# Side-chain requirements of a nanobody against a bacterial S1 domain

The nanobody covered a surface of strands and loops on the S1 motif domain of *Magnetococcus marinus* polyribonucleotide nucleotidyltransferase, where aromatic side chains lay among charged ones. All structures and binding effects described here were computed, and none was measured.

Target sequence: GQVYEGKVVRITDFGAFVNILPNKDGLVHISQLANRRVQNVTDVVKEGDVVTVKVLDVDRQGRVKLTMK

Starting nanobody: QVQLQESGGGLVQAGGSLRLSCAASGGTSGIDEMAWFRQAPGKAREFAAGIYWSSGSTDYEDSVKGRFTISRDNAKNTMYLQMNSLKPEDTAVYYCAALVYSRSGSSSSGGYTIYWGKGTQVTVSS

Computed backbone of the complex, before any changes:
């Protein structure tokens, strides 16, 4: 549950990758971008945006899942 | 490289059902999530349903929730979409997509690649 301010570094159809620490990015899944229906990732965020995110999970391979909700 | 092959599309009357399949082959060990996207005529491609490959957790776009069910068979590396109570507005090309992580690329977002199938047409007549 840690909270970060991070920079959106990559937009994909699955969601947005956000840099939260040096050399550490996490994915904000499209379902986690807003408390409303989001059809396209670019309706909510753009590359370069600074966003507040919370860590939902880190898997055994170190893959970080984030939320903006 | 991951190759994705969709099947199961077709023509169905409103209220009917179809089941789509997407078989993944090639370098499938890094699959993080598989999902169905759809593109209706004259509209942008949009997320419909997804499933995290390791946990089996699912997510649905609101307009399909309760009518569509995504599932997987890990032994066959195959994802399914059961589509019930179909409506004419569900008419679209349905694309299978895979979000794949490769350690040879990077431990950051640069190590993820999205692979797409060629799509399968679903047509719902009124």

Residues are numbered sequentially along each chain, without an antibody numbering scheme. Every edit was made in the binder, and each variant was compared with the current lead, initially the starting design.

## 1. Four edits in CDR3

The first variant combined p.Ser108Ala, p.Ser109Thr, p.Tyr112Trp and p.Thr113Glu. Both serines had touched the target's Asp25, while Ser109 and Tyr112 met its Phe17 and made backbone hydrogen bonds to Arg10. Tyr112 also reached Arg63, and Thr113 grazed Arg10. According to the model, the set likely diminished binding. No reliable pose emerged, so no single edit could be blamed, and the starting design was retained.

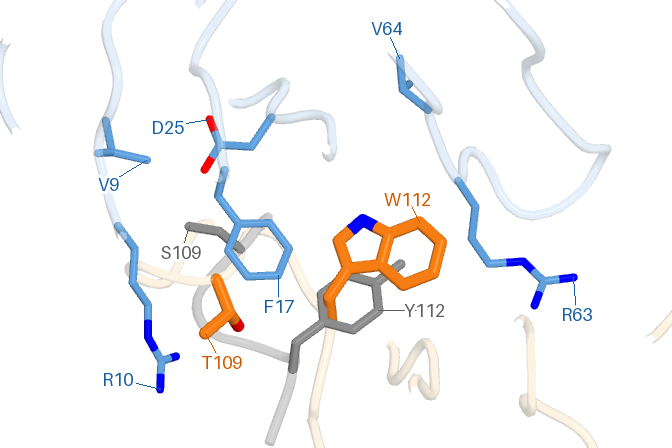
Edits p.Ser109Thr and p.Tyr112Trp near target Arg10, Phe17 and Asp25, with old side chains gray, new ones orange and target residues blue. The close-ups each come from a single predicted structure, whose polar contacts are dashed; the text follows the consensus of the predictions, so the two can differ.

## 2. Position 114

The edit p.Ile114Val shortened a CDR3 side chain that rested on the target's Thr12 and Phe14. On introducing it, predicted binding held roughly steady. Valine preserved both contacts, suggesting that the extra carbon contributed little here, although binder Ser109 lost its packing against target Asp25. The edit was not kept.

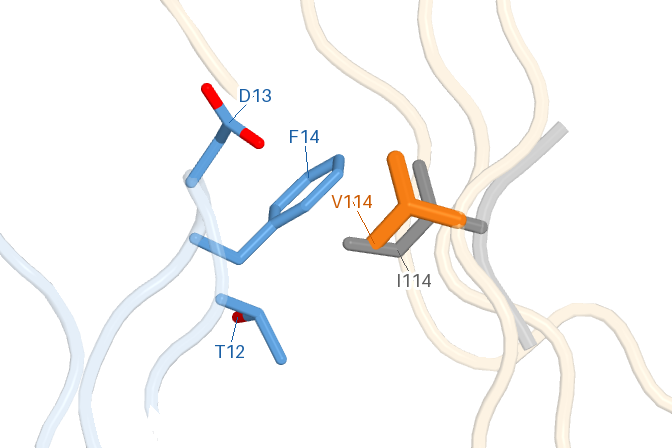
Edit p.Ile114Val beside target Thr12, Asp13 and Phe14.

## 3. Position 112

The edit p.Tyr112Phe removed the hydroxyl from a residue that lay against the target's Phe17 and Arg63 and bonded through its backbone to Arg10. The computed call was worse, and tyrosine stayed. The variant could not be placed confidently. The hydroxyl may have mattered, but the starting contacts did not explain why, since phenylalanine retains both ring and backbone.

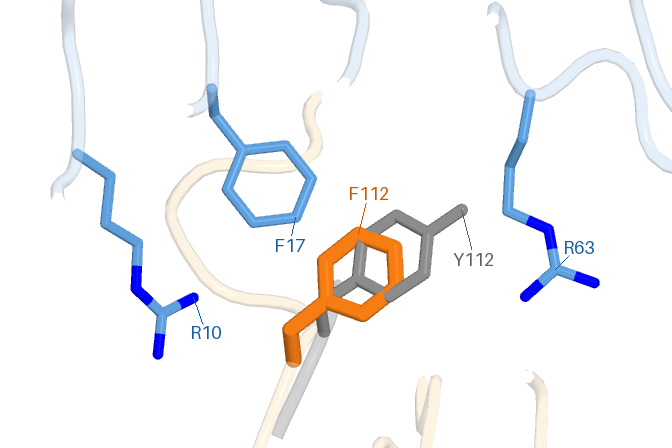
Edit p.Tyr112Phe with target Arg10, Phe17 and Arg63.

## 4. Edits in all three CDRs

This variant carried p.Asp32Tyr, p.Ser54Arg, p.Ser107Tyr and p.Gly110Ser. Asp32 had formed salt bridges with the target's Arg63 and Lys65, but sat near its like-charged Asp59. Ser54 had no stable contact, while Ser107 and Gly110 skimmed target Asn23 and Arg10, respectively. With these edits, the binder likely ranked above the current lead, and all four were carried forward.

Tyr32 lay against the target's Arg63, and Tyr107 met Lys24 and Gly62 while making a backbone-to-backbone hydrogen bond with Asp25. Arg54 and Ser110 added no firm contact. Relieved repulsion and added aromatic surface were plausible causes, though neither was isolated.

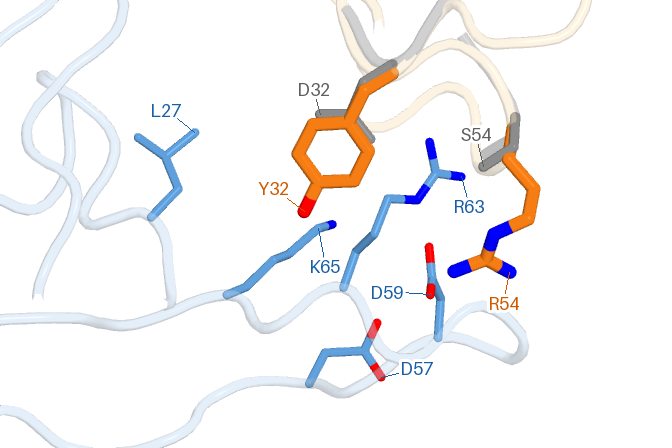
Edits p.Asp32Tyr and p.Ser54Arg, with target Asp57, Asp59, Arg63 and Lys65.

## 5. Edits in CDR2 and CDR3

The edits were p.Tyr52Gly, p.Arg54His, p.Tyr107Thr and p.Tyr112Val. Tyr52 had touched the target's Lys65, Tyr107 its Lys24, Asp25 and Gly62, and Tyr112 its Arg10, Phe17 and Arg63; Arg54 had no steady partner. Together they were predicted to weaken binding, and none was adopted.

Gly52 and Thr107 lost contact, Val112 shifted to target Arg10 and Thr12, and the backbone bonds from positions 109 and 112 to Arg10 disappeared. His54 gained a hydrogen bond to target Arg63, but this and other new contacts apparently did not offset removing three aromatic rings.

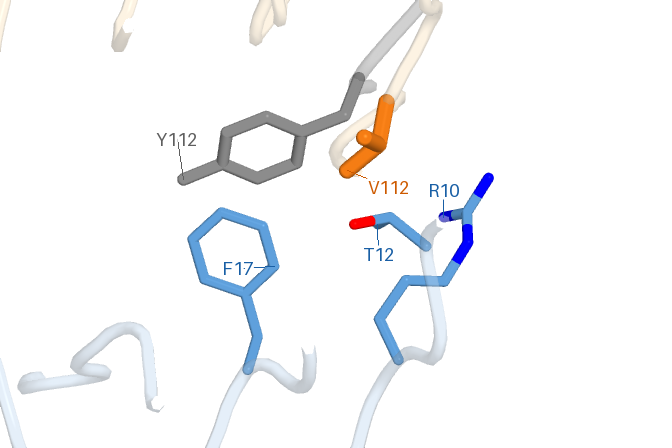
Edit p.Tyr112Val near target Arg10, Thr12 and Phe17, with the old binder laid onto the new pose.

## 6. Edits in CDR1 and CDR3

Here p.Tyr32Asp accompanied p.Ser108Gln, p.Ser109Gly and p.Ile114Thr. On the target, Tyr32 had contacted Arg63, Ser108 had brushed Asp25, Ser109 had engaged Arg10, Phe17 and Asp25, and Ile114 had covered Thr12 and Phe14. The model indicated that binding was likely reduced, so the set was dropped.

Asp32 again approached the target's Asp59, Gly109 kept only backbone bonds, and Thr114 lost Thr12. Repulsion and thinner packing probably outweighed the hydrogen bond that Gln108 gained with target Asn23.

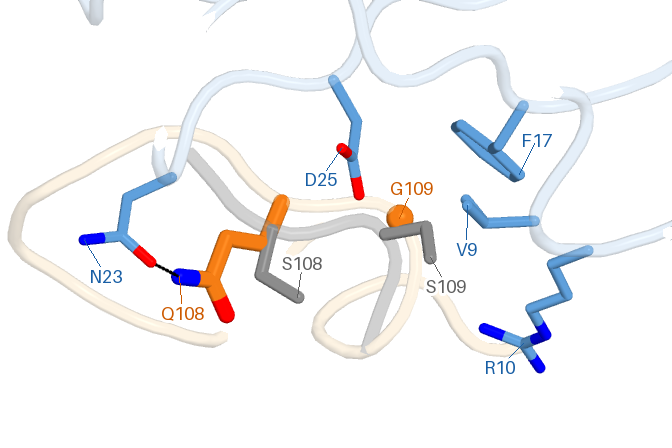
Edits p.Ser109Gly and p.Ser108Gln with target Arg10, Phe17, Asn23 and Asp25.

## 7. Position 30

The edit p.Gly30Tyr placed a ring at a CDR1 position that had only grazed the target's Arg63. Modelled binding stayed about level. The tyrosine found no lasting partner, presumably because it lay outside the interface, and glycine was retained.

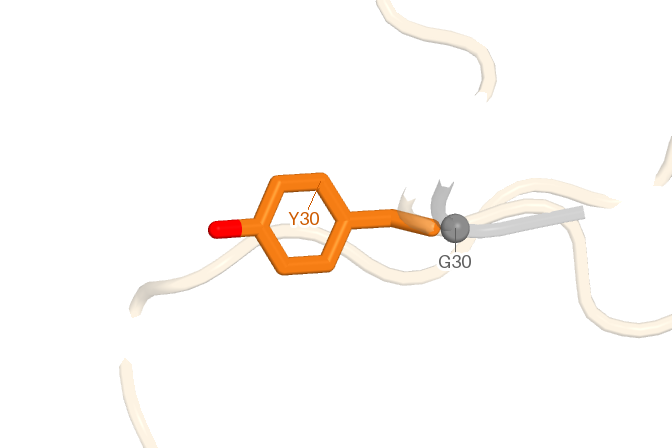
Edit p.Gly30Tyr, with no target residue close enough to be drawn.

## 8. Position 32

The edit p.Tyr32Met replaced the ring resting on the target's Arg63 with a flexible chain. The predicted verdict was far worse, and the edit was discarded. Methionine still touched Arg63, so contact alone did not explain the difference. A flat aromatic face may suit arginine's guanidinium group better than a thioether does.

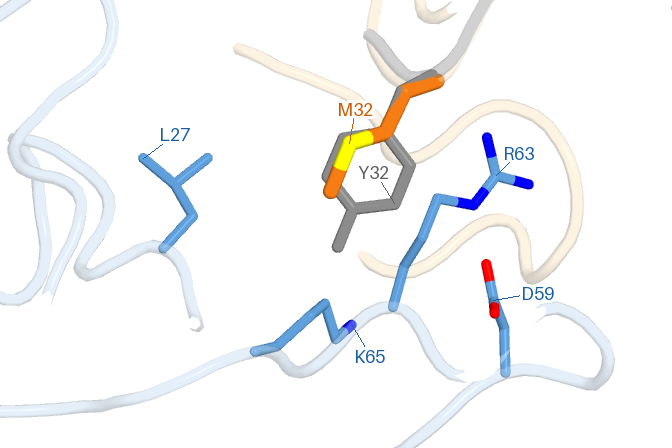
Edit p.Tyr32Met among target Leu27, Asp59, Arg63 and Lys65.

## 9. Positions 30, 33, 52 and 101

This variant joined p.Gly30Pro, p.Glu33Arg, p.Tyr52Arg and p.Tyr101Leu. Glu33 had touched the target's Phe14 and hydrogen-bonded to His29. Tyr52 had met its Lys65, Tyr101 its Arg63, and Gly30 had just reached Arg63. The variant was expected to rank far below the current lead and was set aside. It had no dependable pose. Reversing the charge beside His29 and placing arginine near Lys65 were both plausible liabilities.

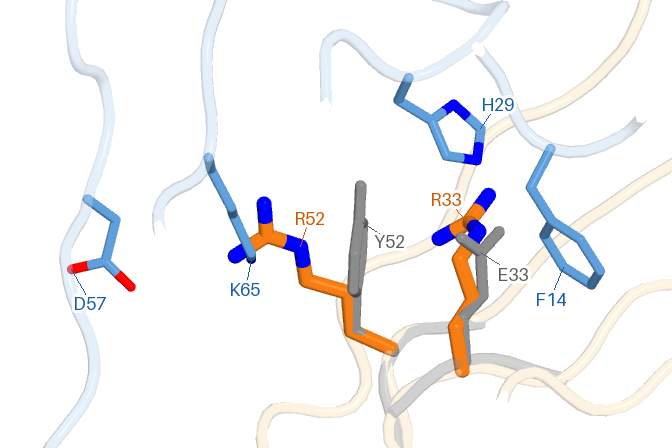
Edits p.Glu33Arg and p.Tyr52Arg near target Phe14, His29, Asp57 and Lys65, with the variant laid onto the earlier design's pose.

## 10. Positions 52, 101, 107 and 108

The edits were p.Tyr52Lys, p.Tyr101Met, p.Tyr107Asn and p.Ser108His. The three tyrosines had contacted, in order, the target's Lys65, its Arg63, and its Lys24, Asp25 and Gly62; Ser108 had skimmed Asp25. In the model, the changes made the binder less potent, and they were not retained.

Lys52 now faced the like-charged target Lys65, and Asn107 lost Gly62 while keeping its other partners. Met101 still met target Arg63, and His108 reached Asn23. Repulsion and lost aromatic surface may both have contributed.

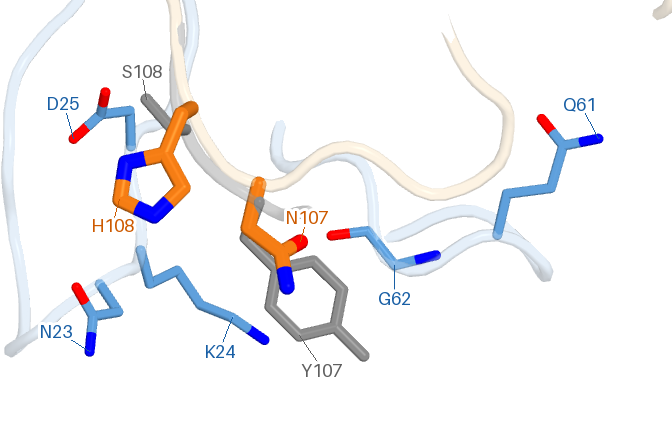
Edits p.Tyr107Asn and p.Ser108His with target Asn23, Lys24, Asp25 and Gly62.

## 11. Position 114

The edit p.Ile114Val was tried again, now on the background of variant 4, where isoleucine still touched the target's Thr12 and Phe14. By the model's account, it likely enhanced binding, and it was carried forward.

Valine kept only Phe14, but binder Tyr107 gained a hydrogen bond to target Gln61 and contact with Arg63. The benefit may thus have come indirectly, through a resettled CDR3. That would fit the neutral result in variant 2, which lacked Tyr107.

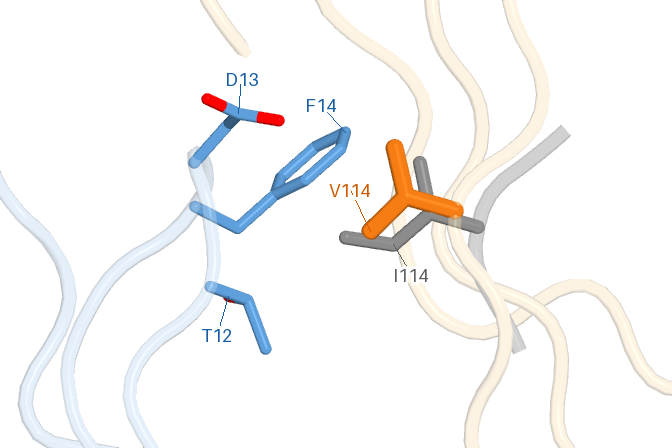
Edit p.Ile114Val with target Thr12, Asp13 and Phe14.

## 12. Position 109

The edit p.Ser109Pro altered a residue that touched the target's Arg10, Phe17 and Asp25 and hydrogen-bonded to both charged residues. Its introduction gave tighter predicted binding, and it entered the current lead.

Proline gave up the bonds to Asp25 but kept the backbone bond to Arg10 and extended the packing to target Val9. Binder Tyr112 also gained a hydrogen bond to target Arg63. The compact ring probably fitted this patch while stiffening the loop.

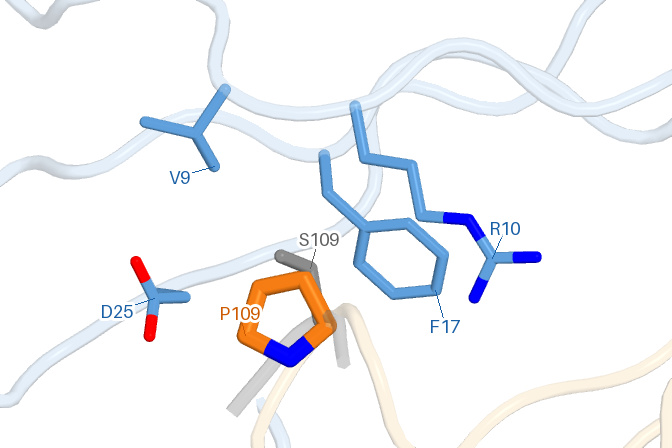
Edit p.Ser109Pro against target Val9, Arg10, Phe17 and Asp25.

## 13. Positions 32, 107, 110 and 114

The edits p.Tyr32Asp, p.Tyr107Ser, p.Ser110Gly and p.Val114Ile restored starting residues. Tyr32 had contacted the target's Arg63, Tyr107 its Gln61 and Arg63, and Val114 its Phe14, while Ser110 had brushed Arg10. The computed call was far worse, leaving the current lead unchanged.

Asp32 recovered a salt bridge with target Arg63, along with the repulsion from Asp59. Ser107 only skimmed target Arg10, Gly110 lost contact, and Ile114 regained Thr12. Pro109 lost its backbone bond to Arg10, suggesting that its fit depended on the surrounding residues.

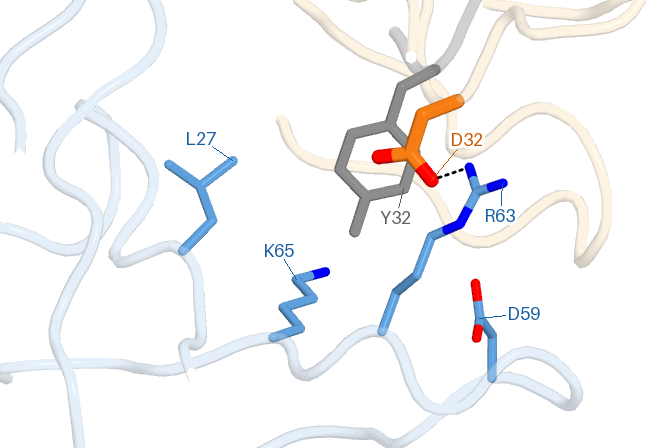
Edit p.Tyr32Asp near target Asp59, Arg63 and Lys65.

## 14. Position 109

The edit p.Pro109Leu replaced the ring lying against the target's Val9, Arg10, Phe17 and Asp25. With leucine, the binder likely ranked far below the current lead, so proline stayed. The backbone bond to Arg10 survived, but packing with Val9 and Arg10 vanished, as did the bond from binder Tyr112 to target Arg63. Proline's shape and rigidity therefore seemed to matter more than hydrophobicity.

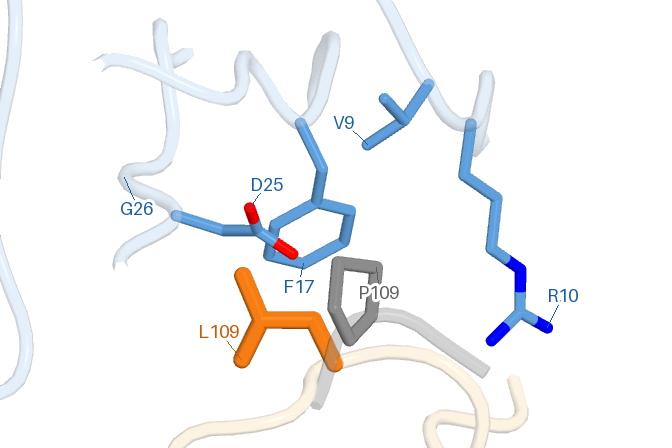
Edit p.Pro109Leu with target Val9, Arg10, Phe17 and Asp25.

## 15. Position 33

The edit p.Glu33Tyr changed the CDR1 residue that touched the target's Phe14 and hydrogen-bonded to His29. It was predicted to render the binder much less potent and was rejected. As with arginine here in variant 9, no trustworthy pose resulted. The site may need a carboxylate for His29, or may lack room for larger side chains.

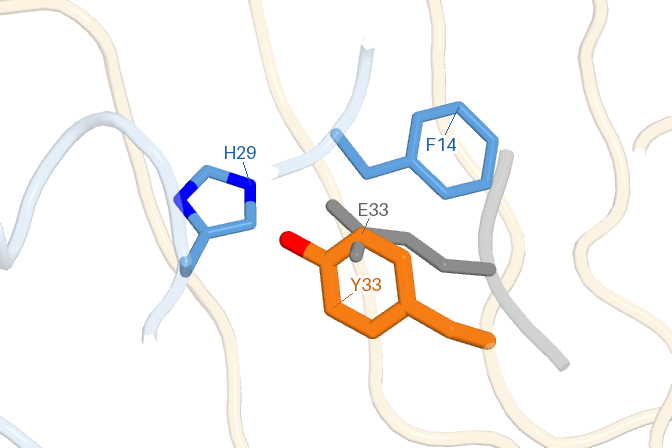
Edit p.Glu33Tyr beside target Phe14 and His29.

## 16. Positions 59, 98, 109 and 111

This variant combined p.Asp59His, p.Ala98Ile, p.Pro109Asp and p.Gly111Glu. Binder Asp59 had touched the target's His29 and Ser31, and Pro109 its Val9, Arg10, Phe17 and Asp25. Ala98 and Gly111 had grazed target Phe14 and Arg10, respectively. The model pointed to greatly diminished binding, and nothing was kept.

His59 retained only His29, and Ile98 remained marginal. Neither new acid engaged the target, despite the nearby Arg10, and binder Tyr107 lost target Gln61 and Arg63. Displacement of CDR3 seemed the likeliest cause.

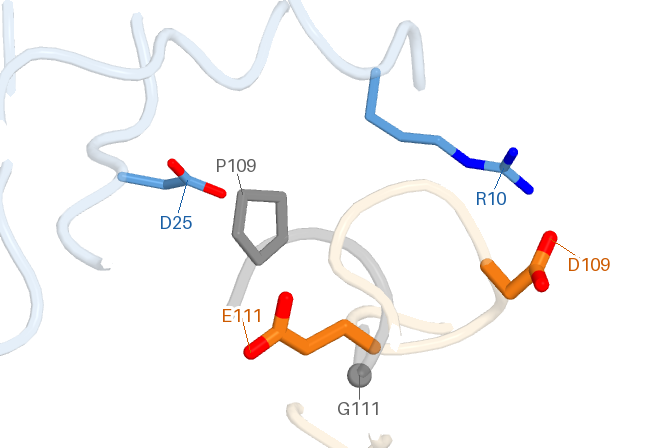
Edits p.Pro109Asp and p.Gly111Glu near target Arg10 and Asp25, with the old binder laid onto the new pose.

## 17. Position 59

The edit p.Asp59Gly removed the CDR2 side chain touching the target's His29 and Ser31. Predicted binding remained about the same, and the edit was not adopted. Glycine made no stable contact, but binder Phe47 reached target Ser31 and Trp116 hydrogen-bonded to Asp13. The framework may have compensated for a modest loss.

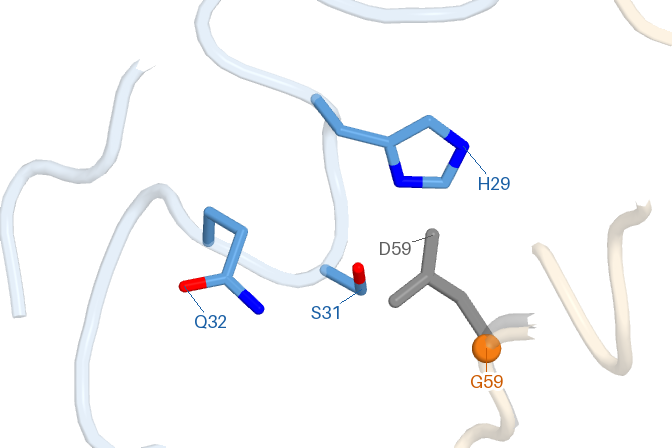
Edit p.Asp59Gly with target His29, Ser31 and Gln32.

## 18. Position 32

The edit p.Tyr32Arg put a positive charge where the ring had met the target's Arg63. The model's call was worse, and tyrosine was retained. Arginine touched target Leu27 and Arg63, but brought like charges together. With Asp59 also close, this mixed patch seemed to suit a neutral aromatic better than either charge.

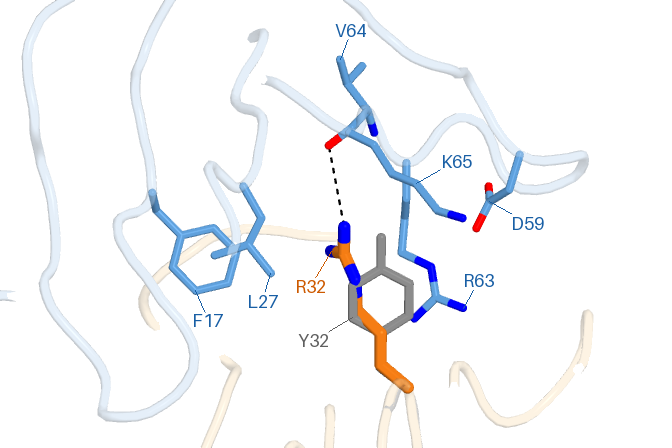
Edit p.Tyr32Arg among target Leu27, Asp59, Arg63 and Lys65.

## 19. Position 114

The edit p.Val114Asp introduced an acid where valine had rested on the target's Phe14. The variant likely ranked alongside the current lead, which remained in place. Aspartate met target Thr12 and hydrogen-bonded to the backbone of Asp13, while lying near that residue's negative charge. Binder Leu99 gained target Thr12, but Phe37 lost Asp13 and Phe14. Gains and losses apparently cancelled.

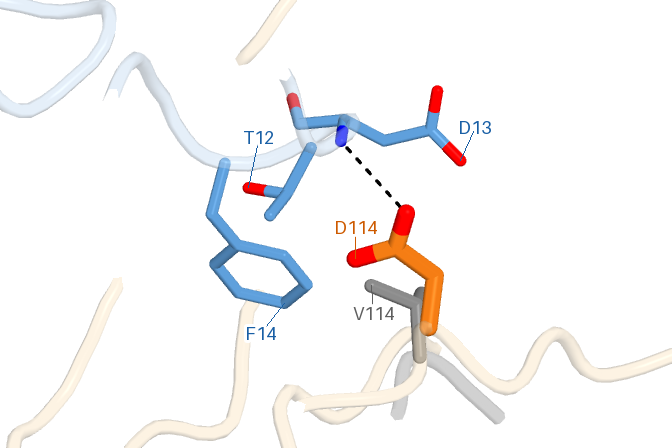
Edit p.Val114Asp with target Thr12, Asp13 and Phe14.

## The resulting design and the target's preferences

The best design was variant 12, carrying p.Asp32Tyr, p.Ser54Arg, p.Ser107Tyr, p.Ser109Pro, p.Gly110Ser and p.Ile114Val. It was predicted to bind far better than the starting design, with a confidently modelled interface.

Final sequence: QVQLQESGGGLVQAGGSLRLSCAASGGTSGIYEMAWFRQAPGKAREFAAGIYWRSGSTDYEDSVKGRFTISRDNAKNTMYLQMNSLKPEDTAVYYCAALVYSRSGSYSPSGYTVYWGKGTQVTVSS

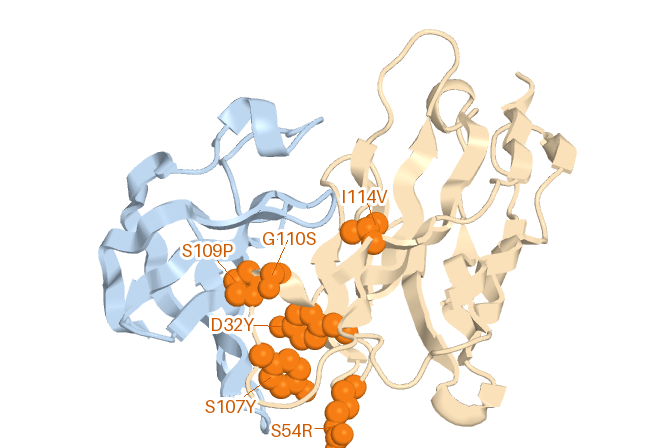
The whole final complex, with the target pale blue, the binder pale orange and side chains that differ from the start as orange spheres.

The predictions favored neutral aromatics around the target's Arg63. Tyrosine at binder position 32 outperformed methionine and arginine, and Tyr112 outperformed phenylalanine in the starting design. Tyr107 was also favored, though it was never changed alone. Against the target's Val9, Arg10 and Phe17, the preference was for a compact, rigid proline at binder position 109, with backbone bonds to Arg10 from positions 109 and 112.

Glu33 was favored as the partner of the target's His29. The target's Phe14 was enclosed by binder Ala35, Phe37, Ala97, Leu99 and Val114, and its Arg37 paired with framework Glu46 and Glu61, although of these only position 114 was varied. That position accepted valine or aspartate, while positions 30 and 59 each tolerated a substitution without gain.

The predictions argued against bulky replacements at binder positions 33 and 109 and against removing several interface tyrosines together. They also disfavored placing like charges beside the target's Asp59, Arg63 or Lys65.